# Nanobody substitutions against an Rv0428c-like SH3 domain

The site posed a mixed chemical problem: one binding surface had to meet both strands bearing charged and aliphatic side chains and a proline-rich loop with few hydrogen-bond donors. The target was a histone acetyltransferase Rv0428c-like SH3 domain-containing protein from Actinomycetes, possibly just one domain of it, and the binder was a 121-residue nanobody (VHH).

Target sequence: MTAPVRLLQSLPQGTRVVVRYRIGGQLTDALGDLIALDTDSCTVRTRRGDTVVPLTDVTAAKPVPPAPPRRAPRAL

Starting nanobody: QVQLVESGGGLVQAGGSLRLSCAASGFTSDDYATYWYRQAPGKEREWVAAINWDGDFIRYADSVKGRFTISRDNAKNTVYLQMNSLKPEDTAVYYCNVLEISSDYSTKDYWGQGTQVTVSA

Structure prediction before any mutation:
Amino acid sequence: MTAPVRLLQSLPQGTRVVVRYRIGGQLTDALGDLIALDTDSCTVRTRRGDTVVPLTDVTAAKPVPPAPPRRAPRAL
Amino acid sequence: QVQLVESGGGLVQAGGSLRLSCAASGFTSDDYATYWYRQAPGKEREWVAAINWDGDFIRYADSVKGRFTISRDNAKNTVYLQMNSLKPEDTAVYYCNVLEISSDYSTKDYWGQGTQVTVSA
């Protein structure tokens, strides 16, 4: 078990994270909410949809603060 | 251009304290977080602590909770790591890291050069 996988296991479900992983020889980031963590994979809910990342492809992970609150919409 | 400069490392005896500083410049976004990482010889680089730009999101690795405190001074654009009750296993190069998140959810990751912390028994 690698250090980034241990970090992910320590986080509450729903924590905003960035997960860096290998795909096709390239490194890519998934930014979003950590909604699932299995023995073999994690799922990050990004703004483009859910990304399932095999834990063996994860090279880095960190918790990320929630996005700053937006201004309230104007009434009516 | 983002630049990160760590300082404050050194040699200290077990039970002692050090304060690390990370001076940062060149950010273009308000959606960023600053992190401390460390890497001991022969080990993976590991996350230590995180703080967001306004200081209301603070997280620690379990191994340092209660001993280390992350804080920021936005007037100086500087993040601090106060390390108390230091142990020999805290010996590592400590790195400042900033994750900047753009409005399109793309990410940029910035690293300092590191500062050595050595804790003698």
């Amino acid at each position: 078990m690698t250090a980034p996988v241990r970090l992910l296991q320590s986080l509450p479900q729903g924590t905003r994270v960035v997960v860096r992983y290998r795909i096709g020889g390239q490194l890519t980031d998934a930014l979003g909410d950590l909604i699932a963590l299995d023995t073999d994979s994690c799922t990050v809910r990004t703004r483009r949809g859910d990304t399932v990342v095999p834990l063996t492809d994860v090279t880095a992970a960190k918790p990320v603060p929630p996005a700053p609150p937006r201004r309230a919409p104007r009434a009516l | 251009q983002v630049q990160l400069v760590e300082s404050g490392g050194g040699l200290v005896q077990a039970g002692g304290s050090l304060r690390l500083s990370c001076a940062a410049s060149g950010f273009t976004s308000d959606d960023y977080a600053t992190y401390w990482y460390r890497q001991a010889p022969g080990k993976e680089r590991e996350w230590v602590a995180a703080i967001n730009w306004d200081g209301d999101f603070i997280r620690y690795a379990d191994s340092v909770k209660g001993r280390f405190t992350i804080s920021r001074d936005n007037a100086k654009n500087t993040v601090y790591l106060q390390m108390n009750s230091l142990k020999p296993e805290d010996t590592a190069v400590y790195y400042c890291n900033v994750l900047e998140i753009s409005s399109d959810y793309s990410t940029k990751d910035y690293w300092g050069q590191g500062t050595q912390v050595t804790v003698s028994a």

All structures were computed, and each outcome came from comparing predicted interfaces rather than from measurement. Residues are numbered sequentially along each chain, without an antibody numbering scheme. Each step started from the best design so far, called the parent.

## 1. S103R/Y105G

There was reason to expect that S103R/Y105G made binding neither stronger nor weaker. In CDR3, Tyr105 had rested against target Leu31 and Arg47, which glycine only grazed. Ser103 had lacked a steady partner, and arginine there merely brushed target Arg47 and Arg70. The tyrosine ring seemed dispensable in this pairing, and the parent was kept.

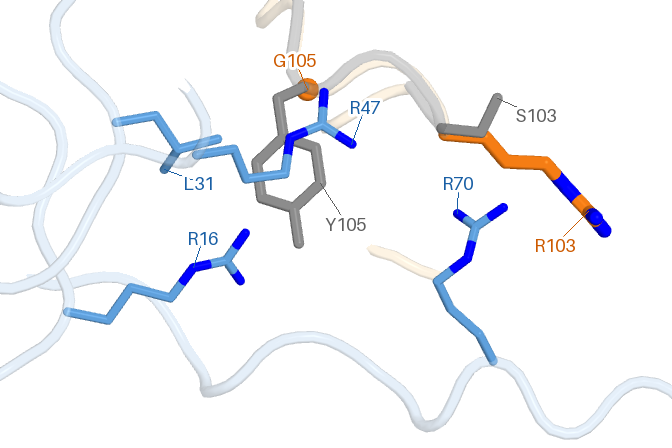
S103R/Y105G near target Leu31, Arg47 and Arg70, with old side chains gray, new ones orange and target residues blue. These views use one predicted model apiece and draw its polar contacts as dashes; the text counts only contacts that most of the models share.

## 2. Y35W

Predicted affinity after Y35W stood below that of the parent. Tyr35 in CDR1 had lain against target Lys62 and Pro63 and hydrogen-bonded to the Pro63 backbone. Tryptophan is bulkier and lacks the hydroxyl, so it may have spoiled that fit, but the variant could not be placed reliably. Tyrosine stayed.

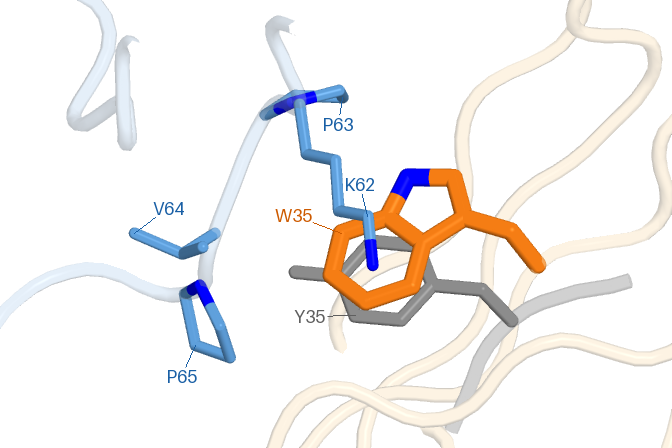
Y35W beside target Lys62, Pro63, Val64 and Pro65.

## 3. N52V/I101Q

N52V/I101Q was best thought of as a large downgrade to predicted binding. Asn52 in CDR2 had contacted target Pro65, and Ile101 in CDR3 had met target Leu31. Branching beside the proline or polarity beside the leucine could have been responsible, though no dependable pose was available to tell. Neither substitution was kept.

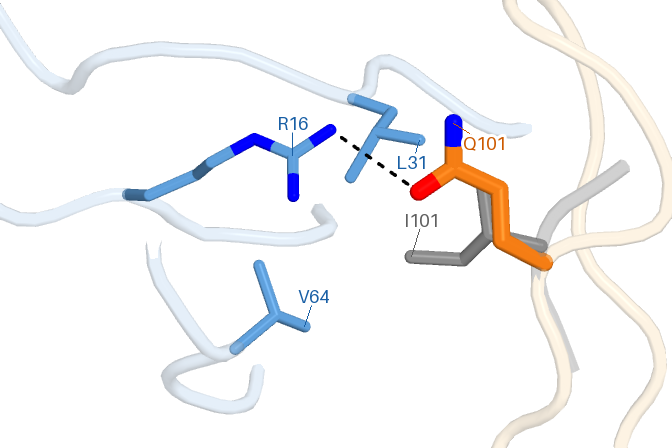
I101Q near target Arg16, Leu31 and Val64.

## 4. Y105L

Taken on its own, Y105L appeared binding-neutral in the prediction. Leucine preserved this CDR3 position's packing against target Arg47 but gave up target Leu31, again suggesting that an aromatic ring was not required. The parent remained unchanged.

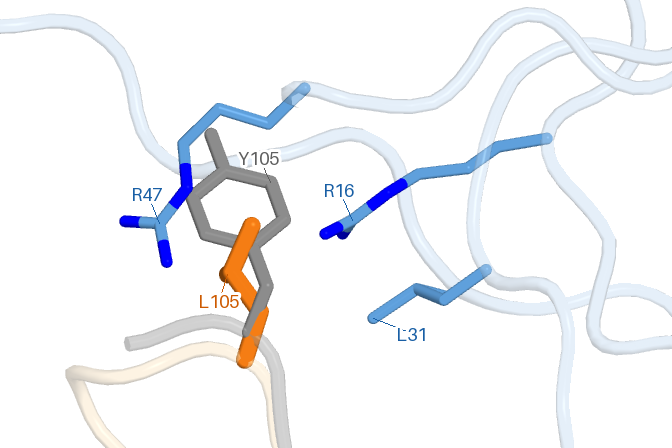
Y105L beside target Arg16, Leu31 and Arg47.

## 5. D104E/T107A

For the D104E/T107A variant, predicted affinity fell relative to the parent. In CDR3, the Asp104 backbone had hydrogen-bonded to target Arg47, and Thr107 to target Asp29. Alanine offers no hydroxyl and little surface, while glutamate extends the charge farther out. The pose was too uncertain to separate these explanations, and the pair was dropped.

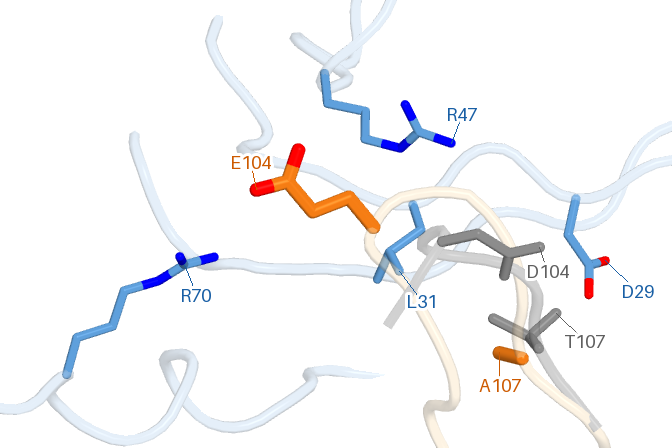
D104E/T107A laid onto the parent's pose, near target Asp29, Leu31, Arg47 and Arg70.

## 6. Y105E/T107L

There was reason to expect that Y105E/T107L made binding stronger. Glu105 retained the tyrosine's packing against target Leu31 and Arg47 and added salt bridges to target Arg16 and Arg47. Leu107 exchanged the threonine's hydrogen bond for packing against target Val18 and Asp29.

Charge pairing, extra nonpolar contact or both apparently outweighed the loss of a salt bridge between binder Asp109 and target Arg20. This variant became the parent.

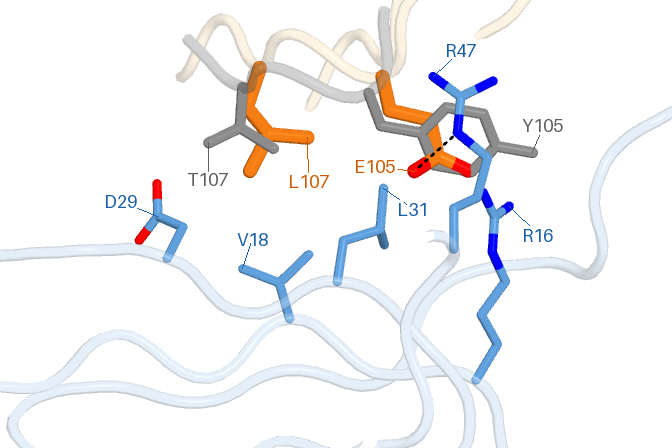
Y105E/T107L among target Arg16, Val18, Asp29, Leu31 and Arg47.

## 7. D31F

Modelled affinity after D31F stood about level with that of the parent. Phenylalanine at this CDR1 position leaned on target Pro68, as aspartate had, while binder Ile101 lost contact with target Leu31. The larger side chain found no new partner and was not adopted.

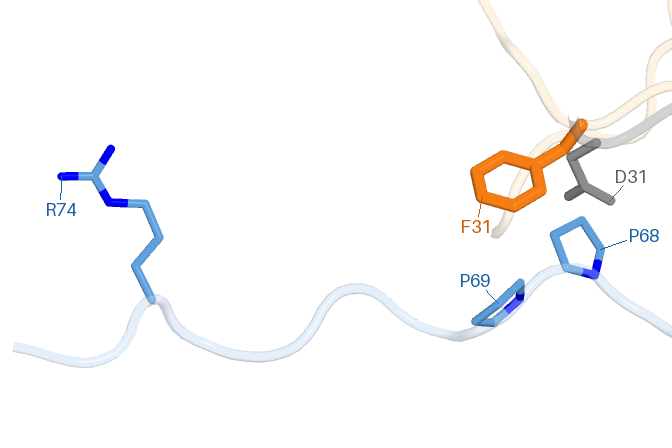
D31F near target Pro68, Pro69 and Arg74.

## 8. L107R

L107R amounted to a downgrade in predicted binding. Leucine had fitted against target Val18 and Asp29, whereas arginine made no lasting contact despite the nearby acid. Binder Asp31 also lost target Pro68. A long cation may have been ill-suited to a partly nonpolar patch flanked by target arginines. Leucine was retained.

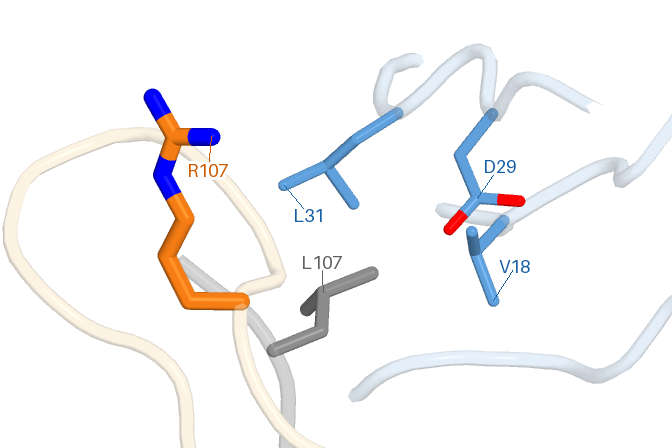
L107R beside target Val18, Asp29 and Leu31.

## 9. S29D/Y35N

Taken as a pair, S29D/Y35N appeared to disfavor modelled binding. CDR1 position 29 had no stable contact before or after. Asn35 scarcely reached target Lys62 and Pro63 and lacked the tyrosine's hydrogen bond, although binder Trp47 gained contact with Lys62. The shorter side chain at 35 was the likelier cause, and the parent stood.

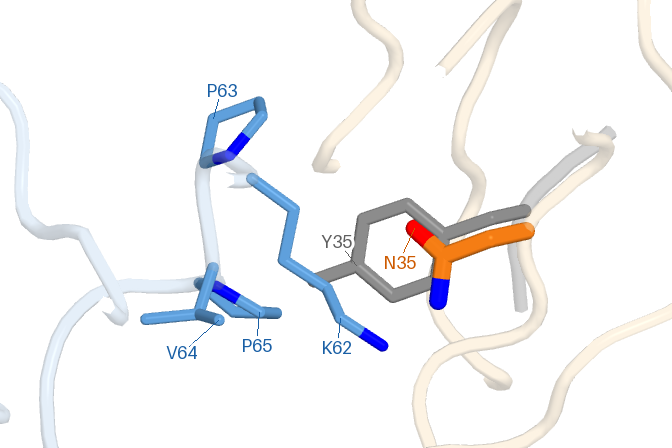
Y35N beside target Lys62, Pro63, Val64 and Pro65.

## 10. W53R/F57W

For the W53R/F57W variant, predicted affinity rose far above that of the parent. In CDR2, Trp53 had made no steady contact, but Arg53 reached target Pro68. Trp57 covered the same target stretch as phenylalanine, Pro63 through Pro66, while binder Ile101 lost target Leu31.

Proline rings sit well on aromatic faces, so the broader indole may have helped, as may the new Arg53 contact. Their shares were not separated, and both were carried forward.

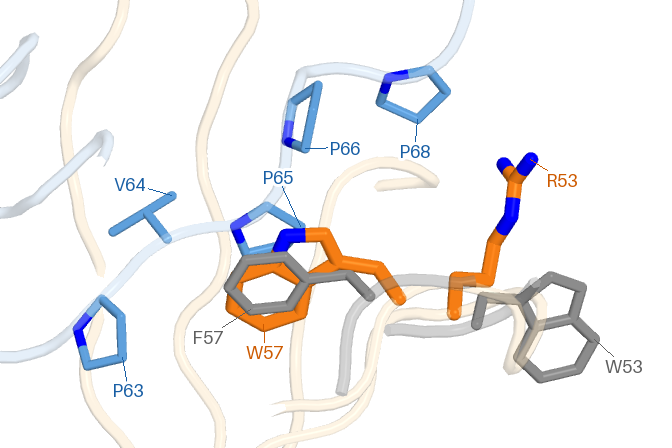
W53R/F57W along target Pro63, Val64, Pro65, Pro66 and Pro68.

## 11. D31Y

There was reason to expect that D31Y strengthened binding. Where aspartate had met only target Pro68, tyrosine lay along Pro65 through Pro68 and hydrogen-bonded to target Arg16 and the Pro65 backbone. Binder Glu105 regained its salt bridge to Arg16, while binder Tyr35 lost its packing against target Pro63.

Phenylalanine had been neutral here, which pointed to the hydroxyl as an anchor for the ring, although that test used an earlier parent. Tyr31 was carried forward.

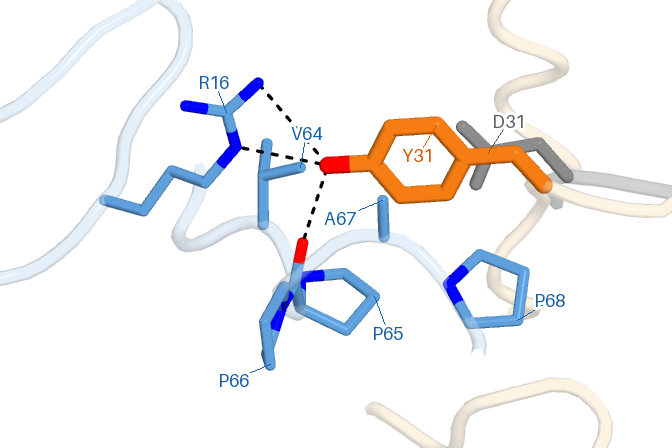
D31Y beside target Arg16 and the stretch from Val64 to Pro68.

## 12. R53D/E105Y

Computed affinity after R53D/E105Y stood far below that of the parent. Asp53 lost the arginine's contact with target Pro68. Tyr105 still met target Leu31 and Arg47 but could not form the glutamate's salt bridges, and binder Tyr31 lost its bond to target Arg16. Either substitution could have been costly, and both were discarded.

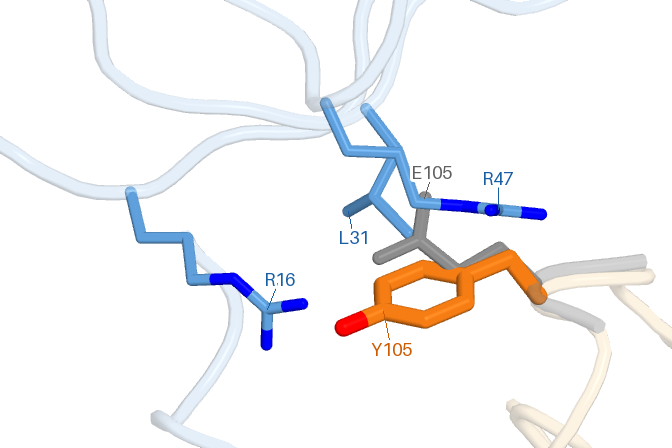
E105Y beside target Arg16, Leu31 and Arg47.

## 13. W57L/L107H

W57L/L107H was best read as a large downgrade to predicted binding. Of the target stretch that Trp57 had covered, leucine held only Pro65. His107 kept contact with target Val18 and Asp29 and added a hydrogen bond to the latter. Binder Tyr35 gained packing against target Pro63, as did binder Leu99 and Ile101 against target Val64. The missing aromatic face plausibly outweighed these gains, and the parent was kept.

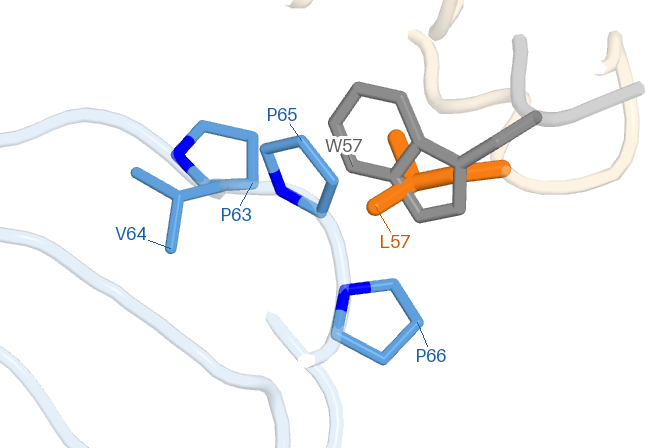
W57L along target Pro63, Val64, Pro65 and Pro66.

## 14. Y31D/E105G

Taken together, Y31D/E105G appeared to disfavor binding in the prediction. Asp31 retained only target Pro68, giving up the tyrosine's hydrogen bonds and wider packing. Gly105 had no salt bridges and only skimmed target Leu31 and Arg47. Both positions thus let go of target Arg16, which may have contributed. The pair was not adopted.

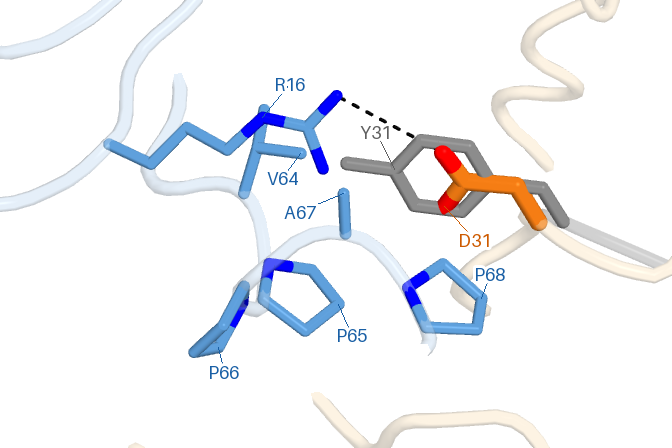
Y31D beside target Arg16 and the stretch from Val64 to Pro68.

## 15. D30I/L107K

For the D30I/L107K variant, expected affinity fell steeply. Ile30 in CDR1 lost the aspartate's faint contact with target Pro68, while Lys107 met target Val18 and Asp29 as leucine had. These contacts did not explain so large a drop, although the earlier arginine result suggested that positive charge at 107 was unwelcome. The parent remained.

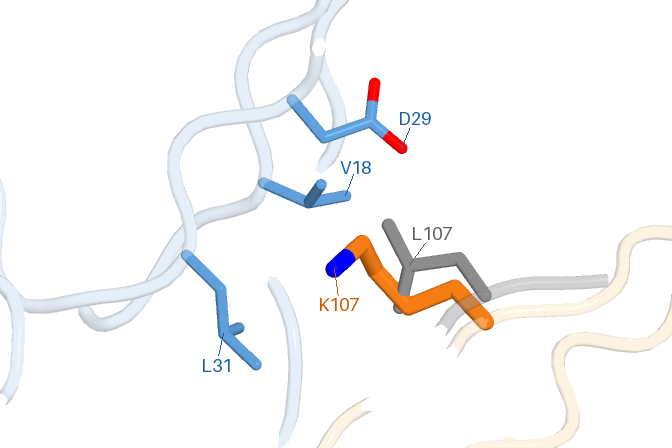
L107K beside target Val18, Asp29 and Leu31.

## 16. N52F/S103A

There was reason to expect that N52F/S103A made binding much weaker. Phe52 kept the asparagine's contact with target Pro65. Ala103 grazed target Arg47, as serine had, and also Pro68. Binder Tyr31, however, lost its hold on target Arg16 and Pro65 and bonded to the Pro66 backbone instead, while binder Ile101 picked up Pro65. Bulk at 52 may have displaced the tyrosine. Neither substitution was kept.

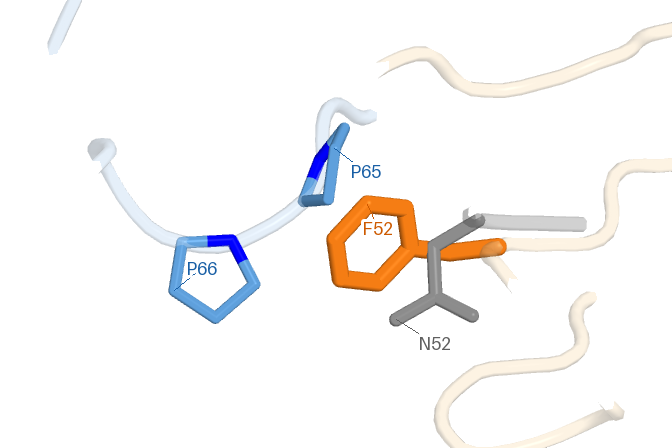
N52F beside target Pro65 and Pro66.

## 17. Y31F/D104Y

Predicted affinity after Y31F/D104Y stood far below that of the parent. The pose shifted, with Phe31 leaving target Arg16 and the proline-rich loop for target Leu76, and Tyr104 losing the backbone hydrogen bond to target Arg47. Binder Trp57 and Glu105 also shed contacts, which new packing by binder Ala24 and Tyr32 apparently did not offset. Either substitution could have caused the shift, and both were dropped.

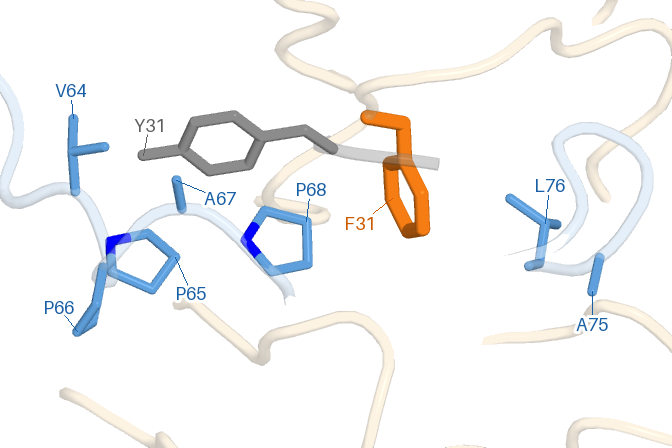
Y31F with target Val64 through Pro68, Ala75 and Leu76.

## 18. L99W

L99W amounted to a large downgrade in modelled binding. Leu99 in CDR3 had only lightly touched target Val18, Lys62 and Val64. Tryptophan pressed against them all, but framework Glu44 lost its hydrogen bond to the backbone of target Ala3. The indole may have been too large for the space, though the contacts alone did not establish this. Leucine stayed.

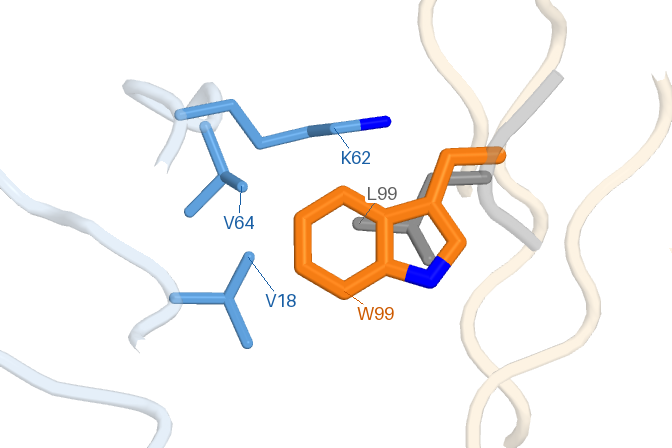
L99W among target Val18, Lys62 and Val64.

## The resulting design and what the predictions favored

The best design was the variant from step 11, carrying D31Y/W53R/F57W/Y105E/T107L. Its interface was confidently modelled, and its predicted binding was far better than that of the start.

Final sequence: QVQLVESGGGLVQAGGSLRLSCAASGFTSDYYATYWYRQAPGKEREWVAAINRDGDWIRYADSVKGRFTISRDNAKNTVYLQMNSLKPEDTAVYYCNVLEISSDESLKDYWGQGTQVTVSA

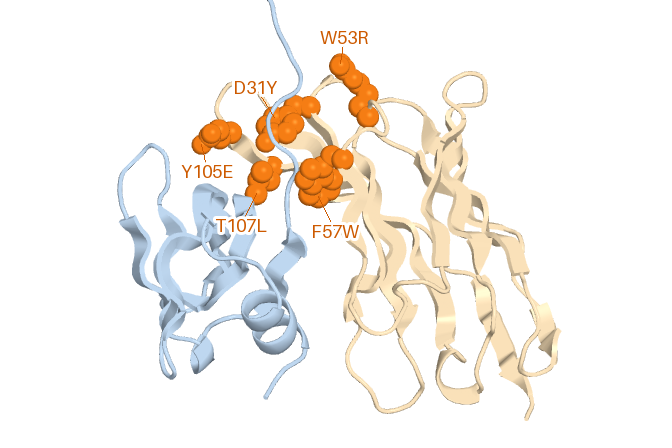
The final complex, with the target pale blue, the binder pale orange and side chains that differ from the start as orange spheres.

Along the target's proline-rich loop, the predictions favored aromatic binder side chains: tryptophan at 57, introduced together with Arg53, and tyrosines at 31 and 35, which combined packing with hydrogen bonds to the target backbone. Against the target's strands and Arg47, they favored the pairing of an acid at 105, within reach of target Arg16 and Arg47, with a nonpolar leucine at 107 beside target Val18.

Several untested binder residues completed the interface. Tyr37, Asn97 and Asp109 surrounded target Lys62, Trp47 met target Leu7 and Pro63, and Glu44 held the target's N-terminal end.

The predictions disfavored tryptophan at binder positions 35 and 99 and arginine at 107. Paired substitutions argued less directly against lysine at 107, shrinking Tyr35 or Trp57, and replacing Asn52 or Asp104. Added contact alone was a poor guide: the favored binder set aromatic faces against the target's prolines and an acid between its arginines, while keeping modest side chains at 52 and 99.